The target is hemerythrin, an iron-binding protein from Bacillota.

Target sequence: MIKWREDYSIGVESIDQQHKHLIEIAGRVYDTLKNQFYMDKYDKIVEILKELEDYTIYHFGKEEKFMKEIGYEGYFMHKIEHQKFIEKIQSIDLENIDGEQDKYLLDIFNFIADWLVNHILEKDKAIIK

Starting nanobody, numbered sequentially along the chain: QVQLVESGGGLVQPGGRLRLSCAASGFTLIPSIRQWYRQSPGTERELVAAIFIAVGGTDYGDSVKGRFTISRDNAKTTVYLEMNSLKPEDTATYYCSALVSGKNYWGRGTQVTVSS

Here is the predicted structure of the unmutated complex.
């Protein structure tokens, strides 16, 4: 389960709020997957993942603008990493799930959660350093 | 079939008010993020405001914070931009947009002119 931690903060309020929102959306995937009382949980998870994709695109746009405004030296490589993550999310096949839906969706969640936390801690914090 | 239609633009004096509307139709999924952008001749489009339908919350460009408010109706089909304390610098074409499943959709824009 993924939750916001204060050590995820990079010290830029607007970006920190966007990171909190990303982590919240990702956490809703996990919570929905584990909620045995949801009657339509797989449809709900697909909806949340599409919402996550959209918010990620929004956030990357804002973060890239910030990096450009402050003249961050790593801007170009950071933008390439953003592009690669978006392409990976967009390649996920959510329409052809069978047999092991819970495992497949949990694997997608773990990939997204691990990527977000590692990107914040290793790449986004470097923007300010 | 997807369509975004802005309305409510016009000429207003400095210090005045305007309310812009953006009606959305033809979407099979409710747009998760709705936005207002603006553009003056010779400039890039800049984000004015965003509203996040599912997670809740809003975001604003620095130059409009405290003066503009983005909101939506209960049906989630129309988004508004309440513009107060308007300045000549707010003169621009205002566009609404929706981000849906990784794709941006844009309206045709509505002109706002702040002049005495």
């Amino acid at each position: 389960m993924i939750k916001w931690r204060e050590d995820y903060s990079i010290g830029v309020e607007s970006i920190d709020q966007q990171h909190k929102h990303l982590i919240e959306i990702a956490g809703r995937v996990y919570d929905t997957l584990k909620n045995q009382f949801y009657m339509d949980k797989y449809d709900k998870i697909v909806e949340i993942l599409k919402e996550l994709e959209d918010y990620t695109i929004y956030h990357f746009g804002k973060e890239e603008k910030f990096m450009k405004e402050i003249g961050y030296e790593g801007y170009f490589m950071h933008k390439i990493e953003h592009q690669k993550f978006i392409e990976k999310i967009q390649s996920i096949d959510l329409e052809n799930i069978d047999g092991e839906q819970d495992k497949y969706l949990l694997d997608i969640f773990n990939f997204i959660a691990d990527w977000l936390v590692n990107h914040i801690l290793e790449k986004d914090k470097a923007i300010i350093k | 079939q997807v369509q975004l239609v802005e309305s409510g633009g016009g000429l207003v004096q400095p210090g005045g008010r305007l309310r812009l509307s953006c009606a959305a139709s033809g979407f099979t999924l409710i747009p998760s993020i709705r936005q207002w952008y603006r553009q003056s001749p010779g400039t890039e489009r800049e984000l004015v405001a965003a509203i996040f339908i599912a997670v809740g919350g809003t975001d604003y460009g620095d130059s409009v914070k405290g003066r503009f408010t983005i909101s939506r109706d209960n049906a989630k089909t129309t988004v508004y931009l309440e513009m107060n304390s308007l300045k000549p610098e707010d003169t621009a074409t205002y566009y609404c947009s929706a981000l849906v499943s990784g794709k941006n959709y844009w309206g045709r824009g509505t002109q706002v002119t702040v002049s005495s």

All structures and changes in binding described here are computed predictions, not laboratory measurements.

The first variant changes V to L at position 100, in the binder's CDR3, where valine only grazes target D54. The change may leave the binder about as potent as the starting design. Leucine also just brushes D54, so its extra carbon seems to find nothing useful. V100 stays.

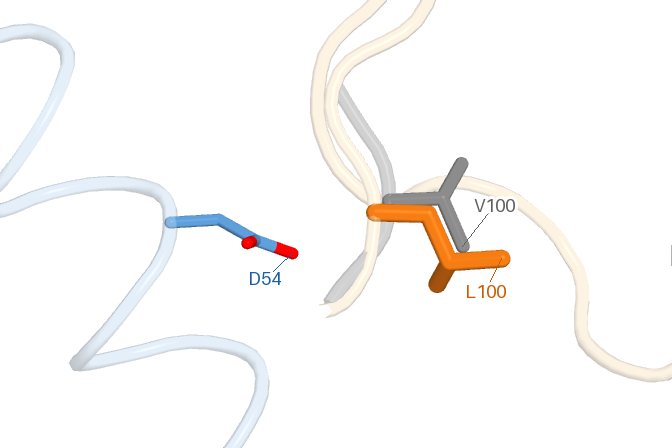
V to L at position 100 beside target D54, with the old side chain gray, the new one orange and the target blue. The close-ups each come from a single predicted structure, whose polar contacts are dashed; the discussion ignores those that don't recur across predictions.

Next door, L to M at position 99 replaces a side chain that rests against target D54 and I57. Predicted affinity goes up, and M99 is carried forward. Methionine has the same partners, while binder D59 loses its salt bridge to target K62. The contacts don't explain the gain, though a flexible, unbranched chain may fit this helix better.

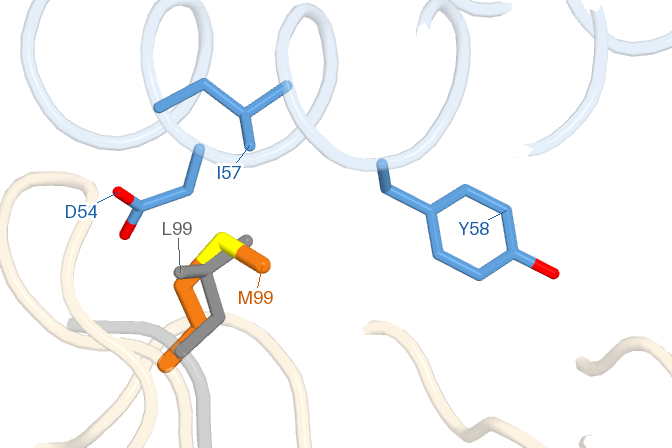
L to M at position 99, with target D54, I57 and Y58.

S to R at position 101 alters a CDR3 residue with a backbone hydrogen bond to target D54. The modelled grip neither tightens nor loosens. Arginine keeps that bond, lies against target K50 and E53, and forms a salt bridge with E53, while binder V55 picks up target E51. The cost of ordering a long, charged chain may cancel these gains. S101 stays.

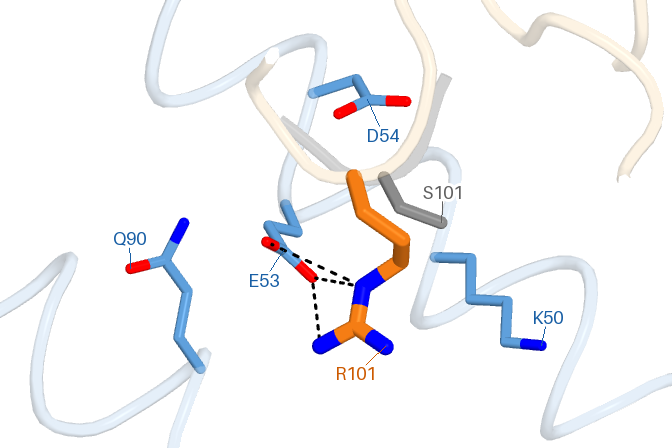
S to R at position 101, with target K50, E53, D54 and Q90.

In CDR2, V to T at position 55 replaces a valine that leans on target I25. This may make the binder more potent than the best design so far, and T55 is kept. Threonine only skims target H21 and E51, but binder D59 regains its salt bridge to target K62, so the benefit could be indirect.

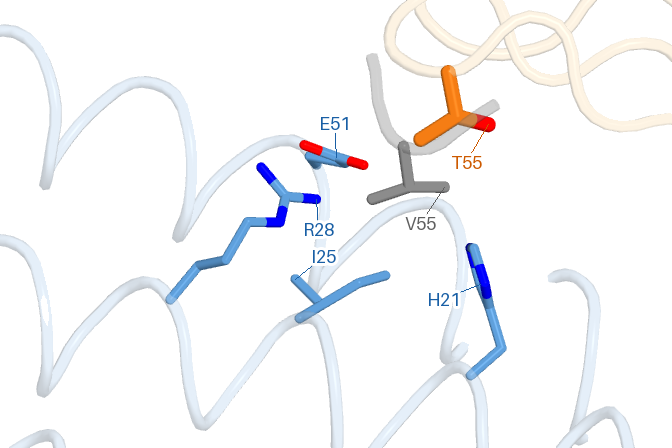
V to T at position 55, with target H21, I25, R28 and E51.

M to V at position 99 shortens the side chain lying against target D54 and I57. Computed affinity goes down, so M99 stays. Valine touches D54 but loses I57, and binder Q35 comes away from target Y58. Valine is probably too short to span this patch.

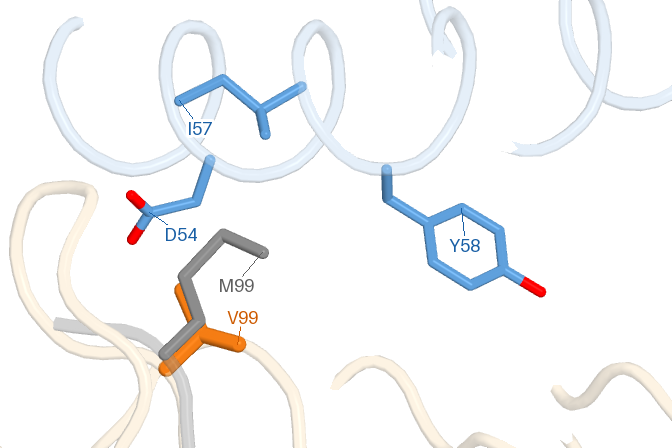
M to V at position 99, with target D54, I57 and Y58.

F to V at position 52 replaces the CDR2 ring that sits against target Y55 and Y58. The predicted grip loosens sharply, and F52 is retained. The variant cannot be placed reliably on the target, so its contacts are unknown. A small branched side chain presumably cannot cover two tyrosines as the ring does.

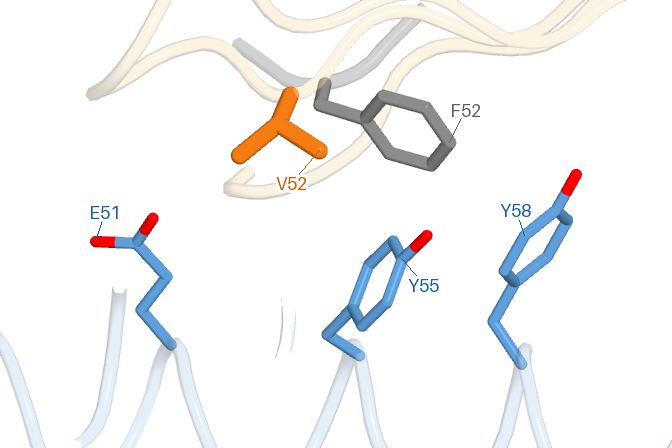
F to V at position 52, with target E51, Y55 and Y58.

Also in CDR2, D to Y at position 59 replaces an aspartate that hydrogen-bonds to target Y58 and pairs with target K62. This may render the binder far less potent, so D59 stays. No trustworthy binding arrangement emerges. Tyrosine lacks the charge that suits K62 and needs much more room, and either could be responsible.

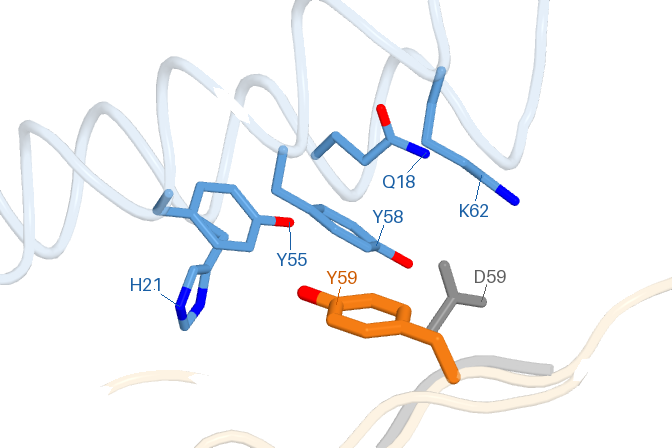
D to Y at position 59, laid onto the earlier design's pose, with target Q18, H21, Y55, Y58 and K62.

G to V at position 102 adds a side chain where CDR3 makes a backbone hydrogen bond to target D54. Under this change, expected affinity falls, and G102 is kept. The bond survives, and valine adds contacts with target E53, I57 and Q90. The extra bulk may crowd the interface or strain a loop shape that glycine adopts easily.

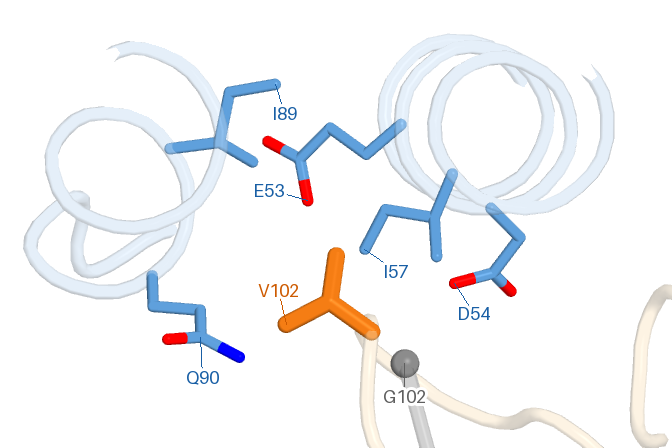
G to V at position 102, with target E53, D54, I57, I89 and Q90.

In the binder's CDR2, A to S at position 54 adds a hydroxyl to a residue that just reaches target E51. The computed grip is essentially unchanged, so alanine stays. Serine makes a hydrogen bond to E51, perhaps worth little more than the bonds to water it replaces.

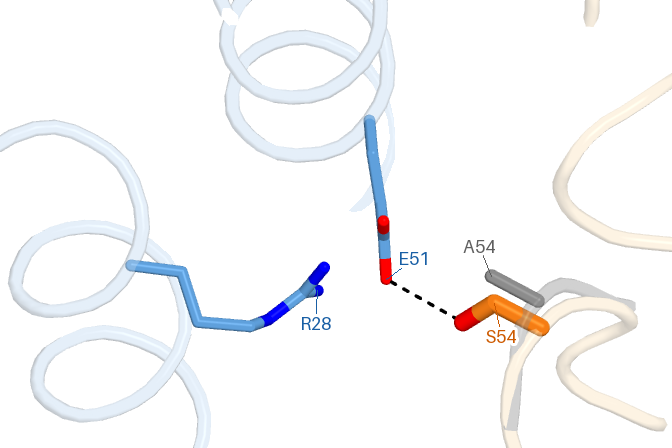
A to S at position 54, with target R28 and E51.

In CDR1, L to F at position 29 enlarges a residue in glancing contact with target K50. The binder is predicted to be about as potent as the best design so far, and L29 remains. Phenylalanine engages K50 no more closely, which suggests a position on the fringe of the interface.

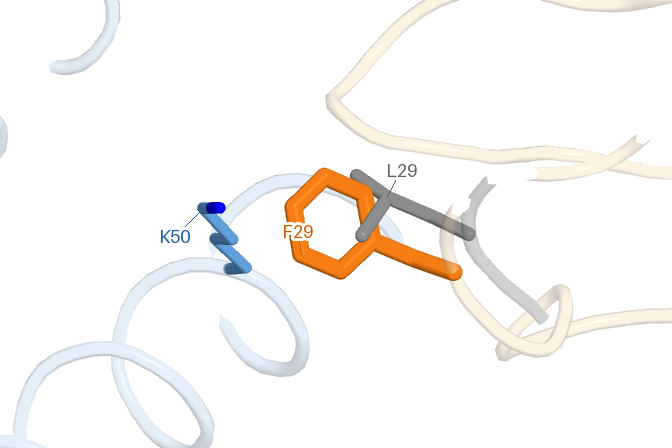
L to F at position 29, with target K50.

S to N at position 101 replaces a serine that, in the current model, lightly touches target K50, E53 and D54. Predicted affinity holds steady, and serine stays. Asparagine makes the same faint contacts. Taken with the arginine variant, this suggests that the side chain here matters little.

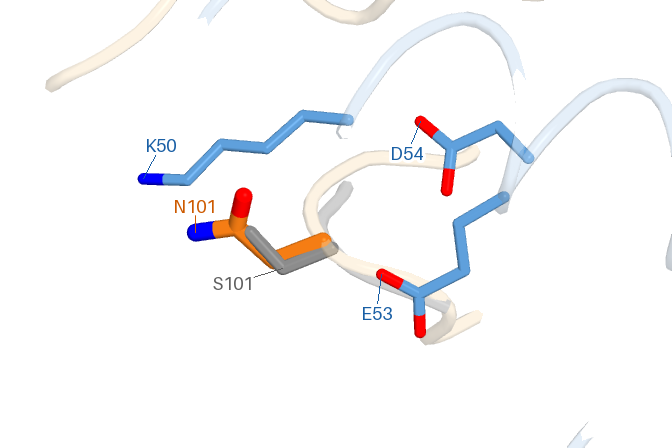
S to N at position 101, with target K50, E53 and D54.

F to M at position 52 swaps the ring against target Y55 and Y58 for a flexible hydrophobic chain. The modelled grip loosens, so F52 stays. Methionine keeps Y55 and reaches target H21, but gives up Y58. The loss is smaller than with valine, consistent with a longer chain partly standing in for the aromatic face.

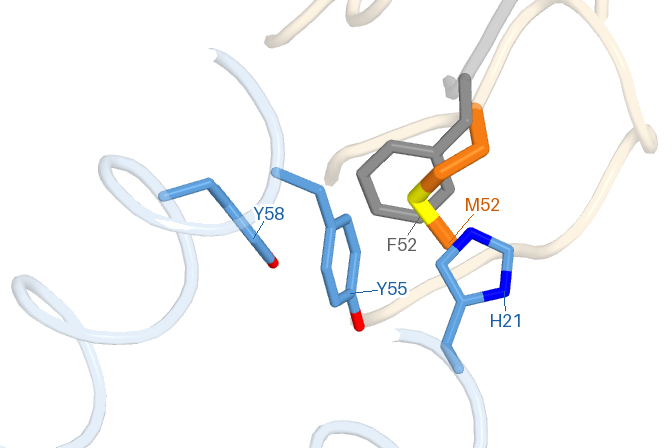
F to M at position 52, with target H21, Y55 and Y58.

A to R at position 54 puts a long, positive side chain where alanine grazes target E51. This may make the binder more potent, and R54 is carried forward. Arginine forms salt bridges with target E24 and E51 and lies against E51 and target R28. Pairing with both acids probably outweighs repulsion from the nearby positive charge of R28.

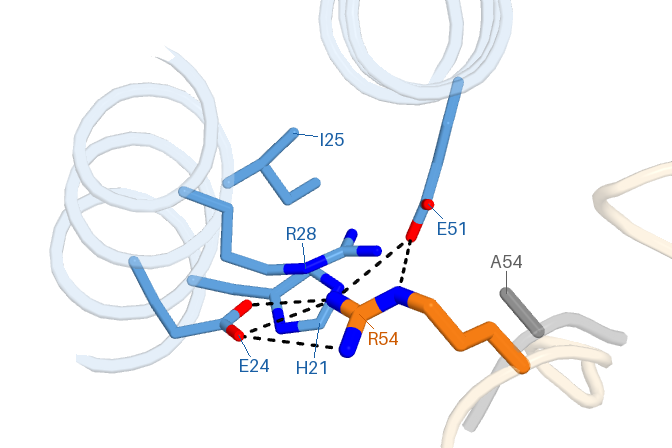
A to R at position 54, with target H21, E24, I25, R28 and E51.

M to L at position 99 restores the starting residue where methionine contacts target D54 and I57. Computed affinity drops, and M99 is retained. Leucine meets the same two residues, so the contacts again offer no explanation. Methionine now outperforms it in two backgrounds, which points to a finer difference in fit.

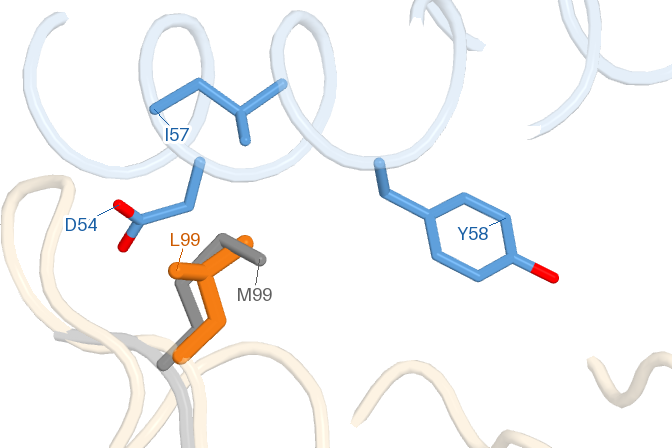
M to L at position 99, with target D54, I57 and Y58.

R to K at position 54 keeps the charge of the residue that bridges target E24 and E51 beside R28. The predicted grip loosens greatly, so R54 stays. Lysine still touches E51 and pairs with target E47, but loses both original salt bridges while remaining near R28. Its single amino group probably cannot span two acids as arginine's broad guanidinium does.

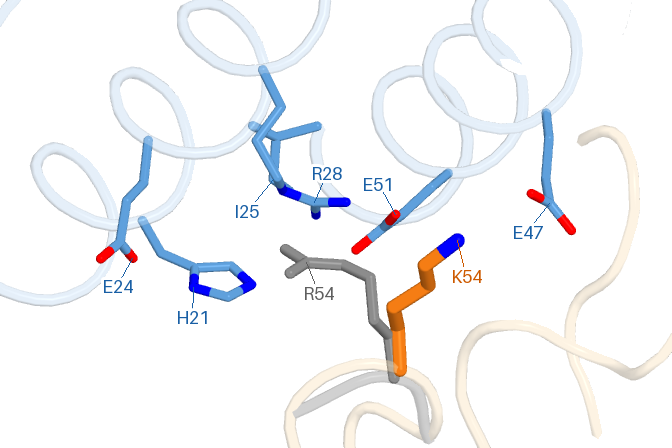
R to K at position 54, with target H21, E24, I25, R28, E47 and E51.

The best design overall combines A to R at position 54, V to T at position 55 and L to M at position 99. It is predicted to bind far better than the starting design, although confidence in its modelled interface is only moderate.

Final sequence: QVQLVESGGGLVQPGGRLRLSCAASGFTLIPSIRQWYRQSPGTERELVAAIFIRTGGTDYGDSVKGRFTISRDNAKTTVYLEMNSLKPEDTATYYCSAMVSGKNYWGRGTQVTVSS

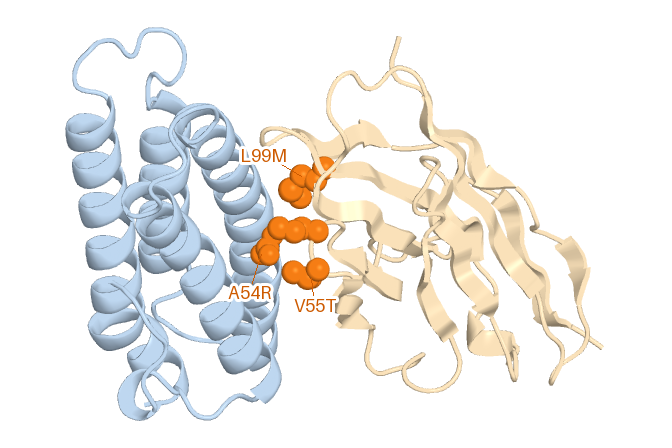
The final complex, with the target pale blue, the binder pale orange and the side chains that differ from the start as orange spheres.

The predictions favor a binder that covers target Y55 and Y58 and pairs with the charges around them. Binder F52 and I33 lie against both tyrosines, with Q35, L47 and A50 also meeting Y58. Of these positions only 52 is varied, and it prefers the aromatic ring. The charged positions favor aspartate at 59, for target Y58 and K62, and arginine at 54, for target E24 and E51. Threonine is preferred to valine at 55, perhaps indirectly.

Around target D54, the models favor methionine at 99, which also reaches target I57, and glycine at 102. Binder S32 hydrogen-bonds to D54, and S101 and G102 add backbone hydrogen bonds. The side chains tried at 29, 100 and 101 make little difference. The changes to avoid, on these predictions, are removing the ring at 52, lysine at 54, tyrosine at 59, leucine or valine at 99, and valine at 102.